Fitting a nanobody to the MCM-like protein MJ0961

The surface this nanobody covers on MJ0961, an MCM-like protein from Methanocaldococcus jannaschii, is a patch of strands flanked by helices. The strands offer valine and isoleucine side chains for packing and backbone groups for hydrogen bonds. One helix presents a tyrosine, and charged residues are scattered across the site.

Target sequence: RNEELIETLNELGRKKNIIDILSNYLISQIKGYELVKKAIFLQQIKGAFKFLPDGTPLRRDSHILLITDPGIGKSTMLRRIARLFPQNAYASVTTATGGGLTAIVTREATEIGDGWVVKPGVFVRANEGTACIDELTVDKNVMKYILEAMESQTIHVNKGGINVKLPARCAVLAACNPKRGRFDRNLTVIEQIDIPAPLLSRFDLIFPLMDKPNRKSDEEIAEHILNTHIETATKDYKILGAIDIDGITVDEKLLKYYIIYARSCAYIEENQDLYLGEFDETKLIMPYLTDKAKKMIKKYYLEMRKLGEGDNPIPITARQLEAIIRIAEMHAKARLSDKVEDVDAEVAISIIDDCLKQVAYD

Starting nanobody: EVQLVESGGGVVQPGGSLRLSCAASGFTFSDYTLYWYRQAAGIERELIASIDTGGDTNYVDSVKGRFTISRDNSENTMYLQMNSLRAEDTGLYYCATDYWDFLTGSEYDYWGQGTLVTVSS

Predicted starting complex, target first:
Amino acid sequence: RNEELIETLNELGRKKNIIDILSNYLISQIKGYELVKKAIFLQQIKGAFKFLPDGTPLRRDSHILLITDPGIGKSTMLRRIARLFPQNAYASVTTATGGGLTAIVTREATEIGDGWVVKPGVFVRANEGTACIDELTVDKNVMKYILEAMESQTIHVNKGGINVKLPARCAVLAACNPKRGRFDRNLTVIEQIDIPAPLLSRFDLIFPLMDKPNRKSDEEIAEHILNTHIETATKDYKILGAIDIDGITVDEKLLKYYIIYARSCAYIEENQDLYLGEFDETKLIMPYLTDKAKKMIKKYYLEMRKLGEGDNPIPITARQLEAIIRIAEMHAKARLSDKVEDVDAEVAISIIDDCLKQVAYD
Amino acid sequence: EVQLVESGGGVVQPGGSLRLSCAASGFTFSDYTLYWYRQAAGIERELIASIDTGGDTNYVDSVKGRFTISRDNSENTMYLQMNSLRAEDTGLYYCATDYWDFLTGSEYDYWGQGTLVTVSS
Repeated sequence: RNEELIETLNELGRKKNIIDILSNYLISQIKGYELVKKAIFLQQIKGAFKFLPDGTPLRRDSHILLITDPGIGKSTMLRRIARLFPQNAYASVTTATGGGLTAIVTREATEIGDGWVVKPGVFVRANEGTACIDELTVDKNVMKYILEAMESQTIHVNKGGINVKLPARCAVLAACNPKRGRFDRNLTVIEQIDIPAPLLSRFDLIFPLMDKPNRKSDEEIAEHILNTHIETATKDYKILGAIDIDGITVDEKLLKYYIIYARSCAYIEENQDLYLGEFDETKLIMPYLTDKAKKMIKKYYLEMRKLGEGDNPIPITARQLEAIIRIAEMHAKARLSDKVEDVDAEVAISIIDDCLKQVAYD
Repeated sequence: EVQLVESGGGVVQPGGSLRLSCAASGFTFSDYTLYWYRQAAGIERELIASIDTGGDTNYVDSVKGRFTISRDNSENTMYLQMNSLRAEDTGLYYCATDYWDFLTGSEYDYWGQGTLVTVSS
């Protein structure tokens, strides 16, 4: 029954560390990287659905770029997110074309003869979801298709008498390796990013993930992998990969319900299929920014503007201010709150600050 | 300049097999959907097979199960493997491509000169 489900979801939302627990559960095949997992989890929640006074919708998706050494598990993270919802999609730039990312228009023989067929690309298939783009830097020509798709959020097809607009309003979770394939400890992170500035500026969060040798961490990773294989071989398929949170069994299905419930700002219509249901986002009551949260975000932004007056390779702009607000909204929604409070602002700031420290100053 | 050159046509008996090739140059082959058309005497060109950039194929009903389209992007070559040939498969076979650019909205159509396939008893 939906009533019991809602009661369970609300109980989960009241747990103080629920976001940390669920983000680790979401990407449970990989140990460590808790901040990255949190950012990716929040990305799935989405920011508040808002409009400017002229009716223009504000962007509520945050874009994440992972720059990793080989073997960290970036592809595992991306594929996991791609499978989370039907609206999520995956592509590797090594096998993708500009058309495969956007739209392919072909002639096909049909029952009535031949005709033009429009085949949606990854960005179109990921509309209202997340586009997971792997190996971003492998083909520089493909990068400009990605940039254009991210900027326009619409694929306009005008060929052979076809004139259609395909929506491509999606969050982007992208991954690549450093310029030379692996991070060089003698260079800063920013020196090793092989992405043009216009595309790089589209990502709200840039996470470098370095494979630093650590015997204890390696043992933990190996044990985690081995235990996963043992569990899948011996456990009842009904509860495979579930965790217990204070007597509540959380499995993949409940995780999906929690994310959908958080997206809807704790609103569920009476539908039989909660995770596949559509709802009118204009009817949702989005969390509002409290005075304390506003002051905290503004103070951080102004301080970072002063630091960026030098030779900061990634300038702090209004886009970063908007990104902090979106992440704070995601965090408030993820804990099922109708308010963006100072705790939400603090987390959003810490995520942005950590990314900036690692990319710009490390 | 864009060029599409068909080869492999010839005379074959009913039930026989033939493999057509289409060598392409002058464009980024992997970015294009590729087509085989055929034209029998007195009839308009008919689309018989397509293969898109992702390798997905489509066939007209009259050739399904008998013809196989494939592409080799490393050799810039498309193929049509024709098995169980019938007299009605006789005709001039063209490779073709078209292009639509999402960034500019430009479109282009390119055709080969054709290769003749004759199926005779």

Every structure here is computed, as is every verdict on whether a change strengthens, weakens or preserves binding; nothing is measured. Each variant is built on the incumbent, the best design so far. Residues are numbered sequentially along each chain, without an antibody numbering scheme.

At the start, the binder's CDR3 loop lays W100, F102 and L103 across the strands and helices. Binder D52 and D98 form salt bridges with target K119 and K159, while binder Y35 and N58 hydrogen-bond to the target backbone.

The first variant combines N58T and W100Q, and it ranks about level with the start, which stays the incumbent. Binder T58 gives up the backbone bond to target A109, and Q100 loses the tryptophan's packing against target V105, H156, V157 and K159. The nanobody shifts, and new hydrogen bonds from its CDR1 to target N141 and G98 may offset those losses.

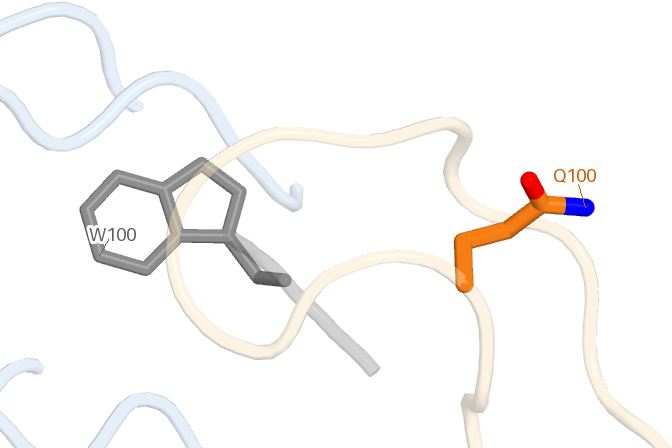
W100Q with the old binder laid onto the new pose, old side chain gray and new orange; target residues, blue in close-ups, are too distant to draw. In every panel, a dashed line is a polar contact in that particular model; only those that persist from model to model count as bonds in the text.

With T53I, W100Y and S106T, predicted affinity rises, and all three are carried forward. Binder I53 rests against target T97 and I104, which threonine only grazes. Binder Y100 keeps an aromatic ring on target V157 and K159 and adds packing and a backbone hydrogen bond at N158. Either gain could matter; binder position 106 makes no lasting contact.

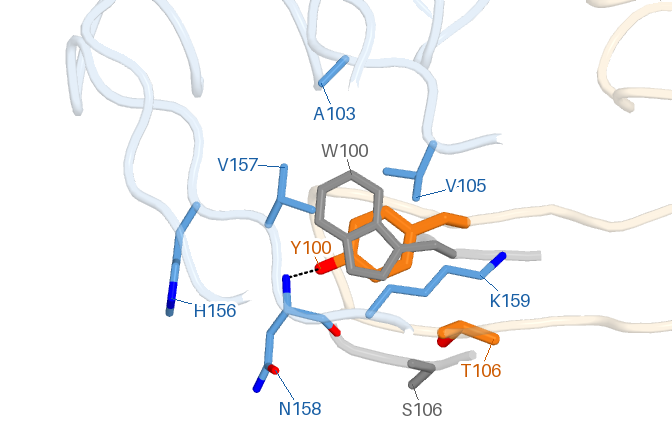
W100Y and S106T, with target V105 and H156 through K159.

Next come I53Q, G54Y and D61K, and the variant is slightly inferior by the score. Binder Q53 hydrogen-bonds to target T97, Y54 reaches target G100 and I104, and K61 removes a negative charge near target E111. These look useful, but binder F102 slides off target T102 and E148 and binder Y100 leaves target V157, which may outweigh them.

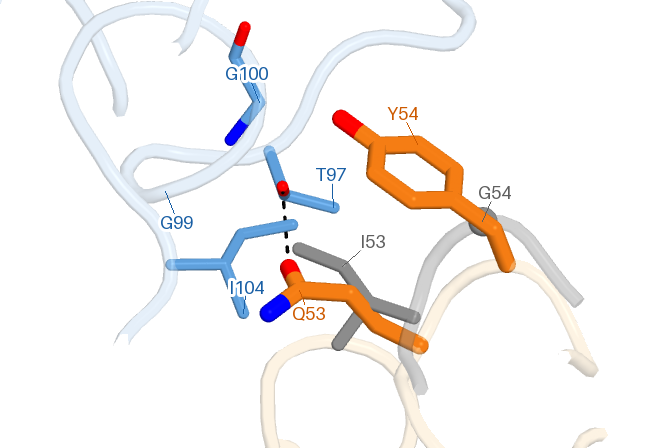
I53Q and G54Y, with target T97, G100 and I104.

Pairing S30L with S50R gives a far poorer predicted binder. It cannot be placed reliably on the target, so there are no new contacts to read. Binder S50 sits just within reach of target R107 and E108, where a long, positive arginine might crowd the interface, but neither change is tested alone.

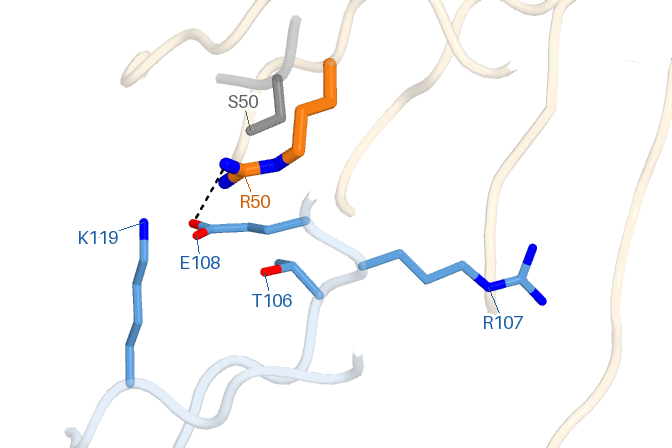
S50R, with target T106, R107, E108 and K119.

The variant with I53T and T106R ranks slightly better and becomes the incumbent. Restoring binder T53 loosens the packing on target T97 and I104, suggesting that isoleucine is dispensable. Binder R106 finds no stable partner. Elsewhere, binder Y99 trades a backbone hydrogen bond with target K159 for a bond to target Y145, a possible source of the small gain.

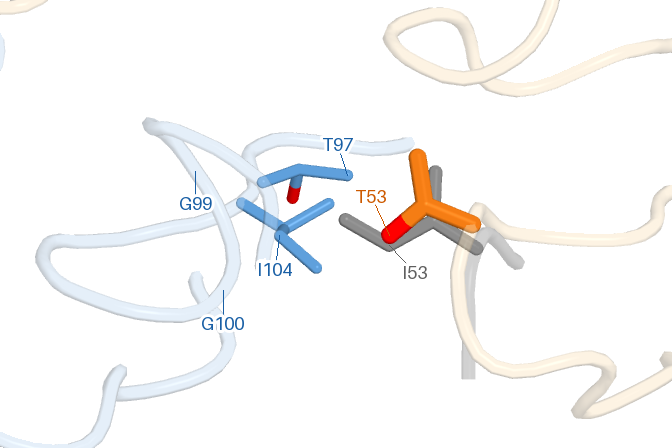
I53T, with target T97, G99, G100 and I104.

S30R, T33Q and Y110H together leave predicted affinity about unchanged, and the incumbent stays. Binder R30 forms a salt bridge with target D139, Q33 adds packing on target I104 and a backbone bond to V105, and H110 remains out of contact. Binder Y100 and F102 both shed some packing, perhaps cancelling the gains.

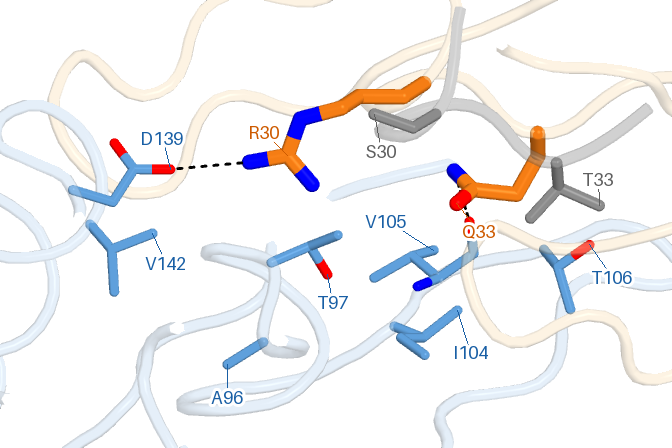
T33Q and S30R, with target I104, V105, T106 and D139.

T33I with R106S ranks slightly worse. The larger binder I33 keeps target T106 and also reaches I104, while binder position 106 stays unengaged. Binder Y35 gains a hydrogen bond to target T106, but binder Y100 loses target V105. As with glutamine, extra bulk at binder position 33 may disturb CDR3.

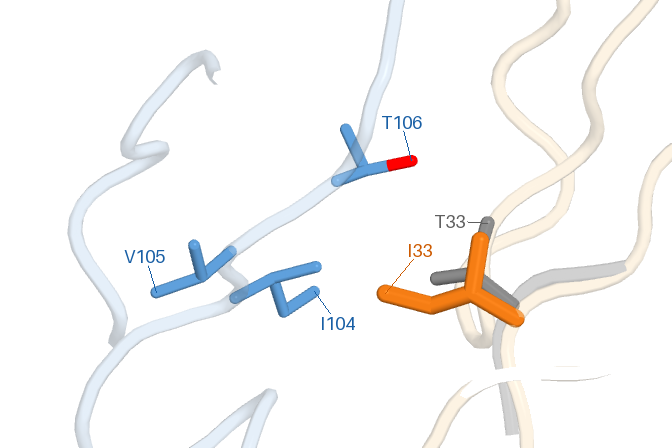
T33I, with target I104, V105 and T106.

Combining F102W with R106S yields what is probably a poorer predicted binder. Binder W102 retains the phenylalanine's contacts, adds target Y145 and hydrogen-bonds to target T102, as an indole NH can. However, binder D98 loses its salt bridge to target K159. The cost could lie there or in removing the arginine, although that residue has no regular contact.

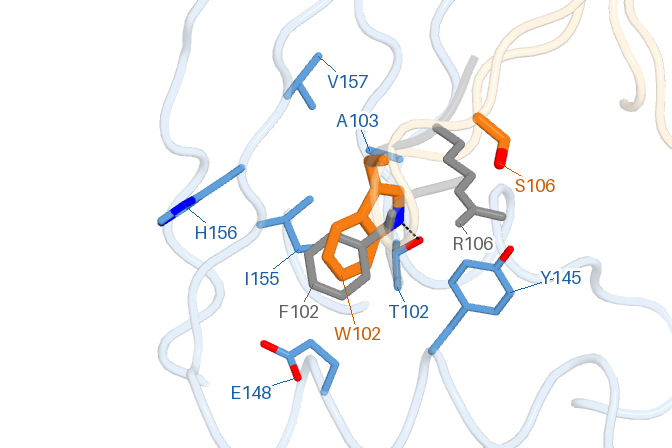
F102W and R106S, with target T102, Y145, E148 and I155.

Under G54Y, R106S and Y110H, predicted affinity falls. Where glycine holds nothing, binder Y54 lies against target G100 and I104 and bonds to the G100 backbone. The other two positions stay off the target. Binder Y100 again loses target V105, but the contacts offer no clear explanation.

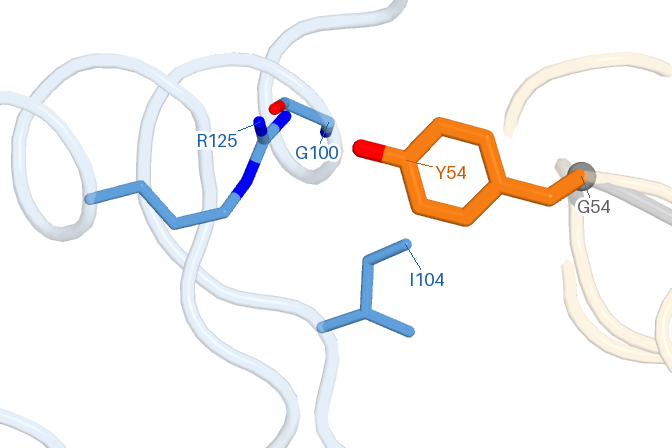
G54Y, with target G100, I104 and R125.

The next variant brings together G54Y, D61K and F102W; it is superior by the score and takes over as incumbent. Binder Y54 and W102 each pair ring packing with a hydrogen bond, to target G100 and T102 respectively, while binder K61 has no settled partner. Target K159 again loses its salt bridge with binder D98, but now gains one with binder E107. That replacement, or keeping binder R106, may explain why the two rings fare better here.

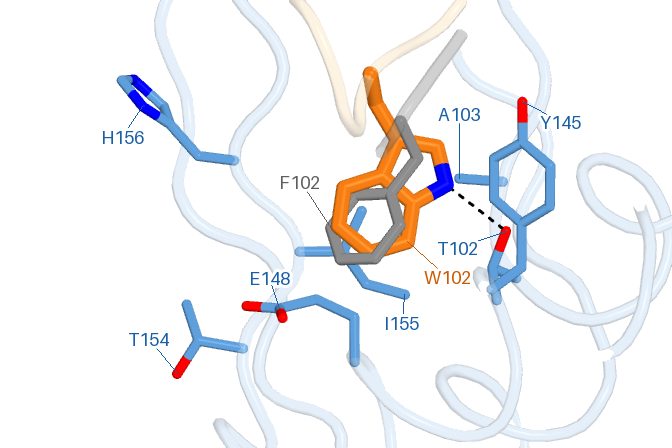
F102W, with target T102, Y145, E148 and I155.

R106S plus Y110S probably ranks worse. Neither binder position holds the target before or after. The hydrogen bond from binder Y99 to target Y145 disappears, hinting that these residues influence the shape of CDR3.

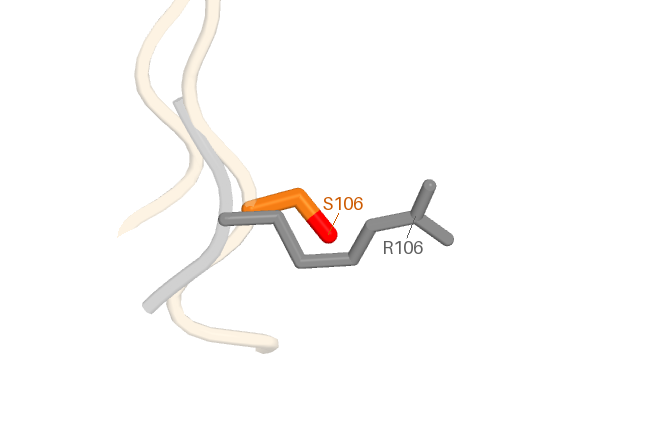
R106S, with no target residue near enough to draw.

When Y54G and K61D are joined by L103Y, predicted affinity falls steeply. Glycine at binder position 54 surrenders the contacts with target G100 and I104, and binder D52 also leaves I104. Binder Y103 keeps target Y145 and E148 but loses the leucine's contact with K144. Weakening two separate patches at once may account for the size of the drop.

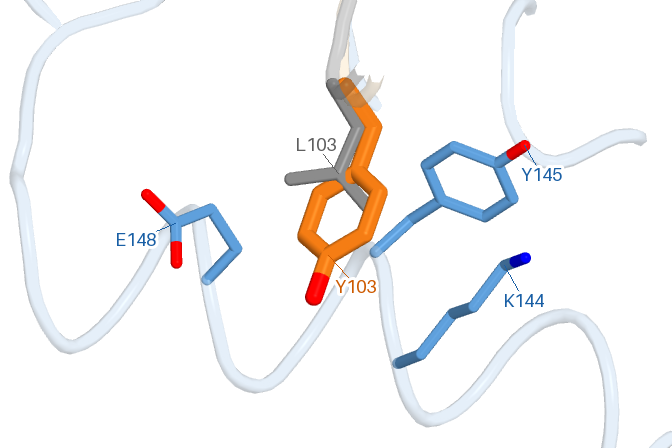
L103Y, with target K144, Y145 and E148.

A variant carrying Y32H, W102F and R106T is inferior by the score. Binder F102 cannot make the indole's hydrogen bond, and it moves from target T102, Y145 and E148 toward A103, V105 and V157. Binder Y99 also lets go of target Y145, and two added salt bridges do not rescue the design. Binder positions 32 and 106 make no firm contact, so the tryptophan is a plausible, though unisolated, cause.

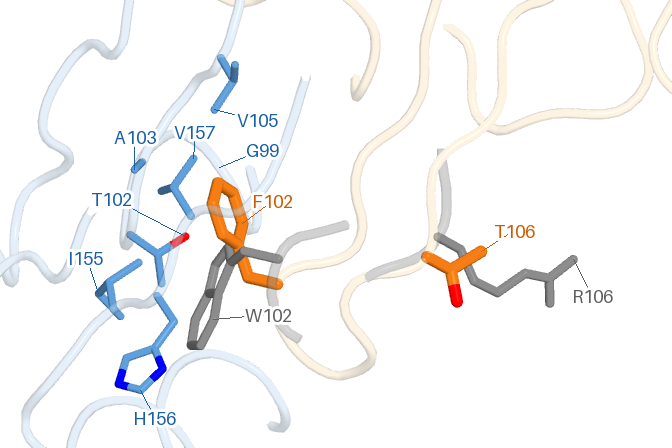
W102F and R106T, with target A103, V105, I155 and V157.

Y35H and Y99T make a poorer predicted binder. Binder H35 preserves the tyrosine's contacts with target R107 and adds a bond to target T106. The short binder T99, however, loses the bond to target Y145 and only brushes V105, T106 and W116. That loss may contribute, as may the broken backbone bond between binder N58 and target A109.

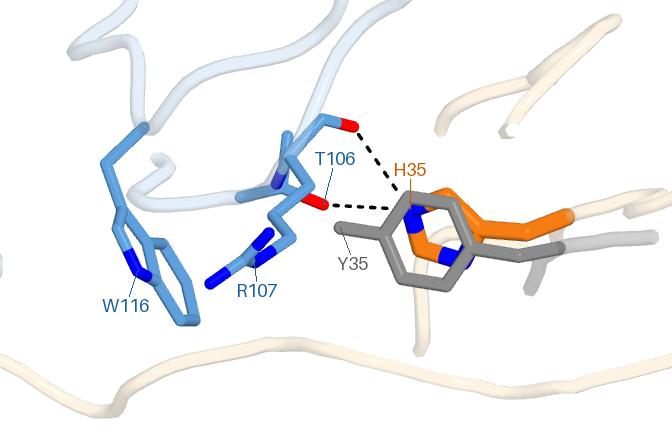
Y35H, with target T106, R107 and W116.

With S30R, R106S and D109E, the design ranks better and becomes the incumbent. Binder S30 merely skims target T97, whereas the long, positive R30 forms a salt bridge with target D139. This is the likeliest contributor, since the other two positions lack stable contacts, though the same bridge brings no net gain in an earlier combination. R106S, present in several losing variants, is evidently tolerable here.

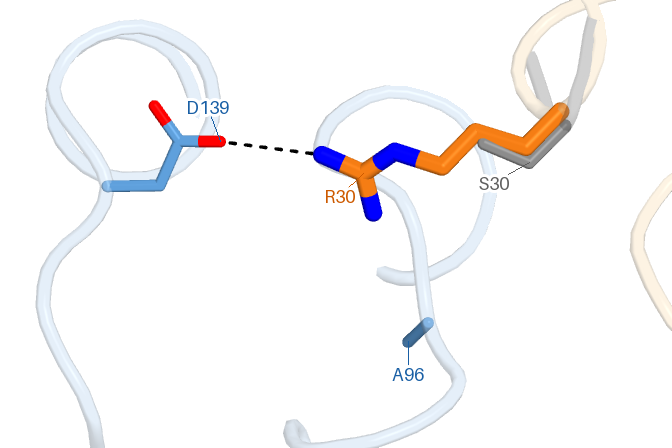
S30R, with target A96 and D139.

Predicted affinity falls with Y99T, E109D and Y110H. Threonine at binder position 99 again forfeits the hydrogen bond to target Y145, leaving only glancing contact with V105 and W116. Binder Y100 gains packing on target W116 but loses it on N158. The other two changes lie off the interface, yet may share the responsibility.

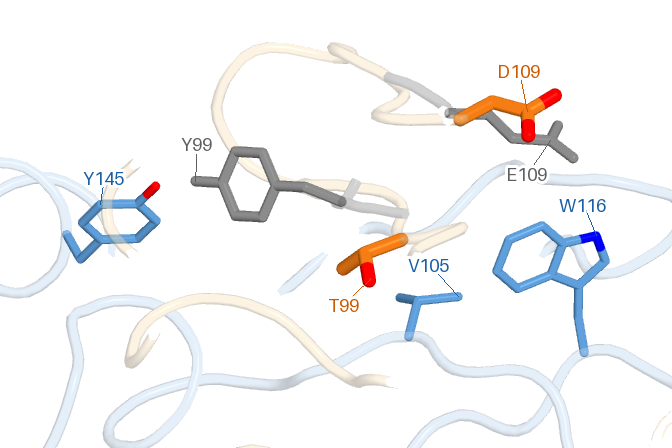
Y99T and E109D, with target V105, W116 and Y145.

E109D and Y110H on their own are also inferior by the score. Neither residue engages the target, but binder Y99 loses its bond to target Y145 even with the tyrosine in place. The base of CDR3 may help aim that side chain, and the preceding result cannot be pinned on Y99T alone.

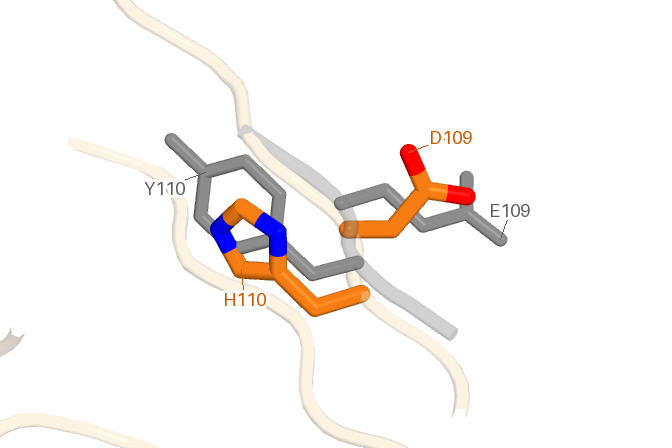
E109D and Y110H, with no target residue near enough to draw.

The best design overall is the standing incumbent, which differs from the start by S30R, G54Y, D61K, W100Y, F102W and D109E. It ranks far better than the starting nanobody, and its interface is predicted with confidence.

Final nanobody: EVQLVESGGGVVQPGGSLRLSCAASGFTFRDYTLYWYRQAAGIERELIASIDTYGDTNYVKSVKGRFTISRDNSENTMYLQMNSLRAEDTGLYYCATDYYDWLTGSEYEYWGQGTLVTVSS

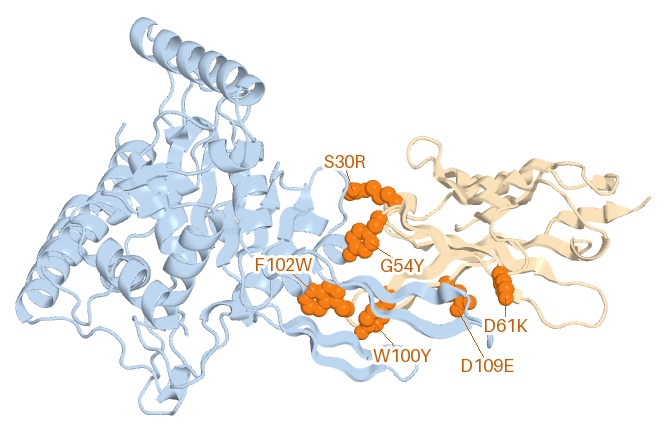
The whole final complex, with the target pale blue, the binder pale orange and side chains that differ from the start as orange spheres.

Against this target, the predictions favor aromatic side chains that can also hydrogen-bond: binder Y54 to the backbone of target G100, binder Y100 to the backbone of target N158, binder W102 to target T102, and binder Y99 to target Y145. Around them they favor complementary charges, with binder R30, D52 and E107 facing target D139, K119 and K159. The best design also keeps binder L103 against the helix bearing target Y145, and binder T33, Y35, L47, N58 and V60 along target T106 through A109.

The predictions argue against arginine at binder position 50, threonine at 99, tyrosine at 103, and returning 54 or 102 to its original residue once both rings are in place. Variants with more bulk at binder position 33 bring no gain, and positions 109 and 110 deserve care despite lying off the interface. All these preferences come from combined changes, so a new contact is best judged together with what happens to the rest of the interface, especially CDR3.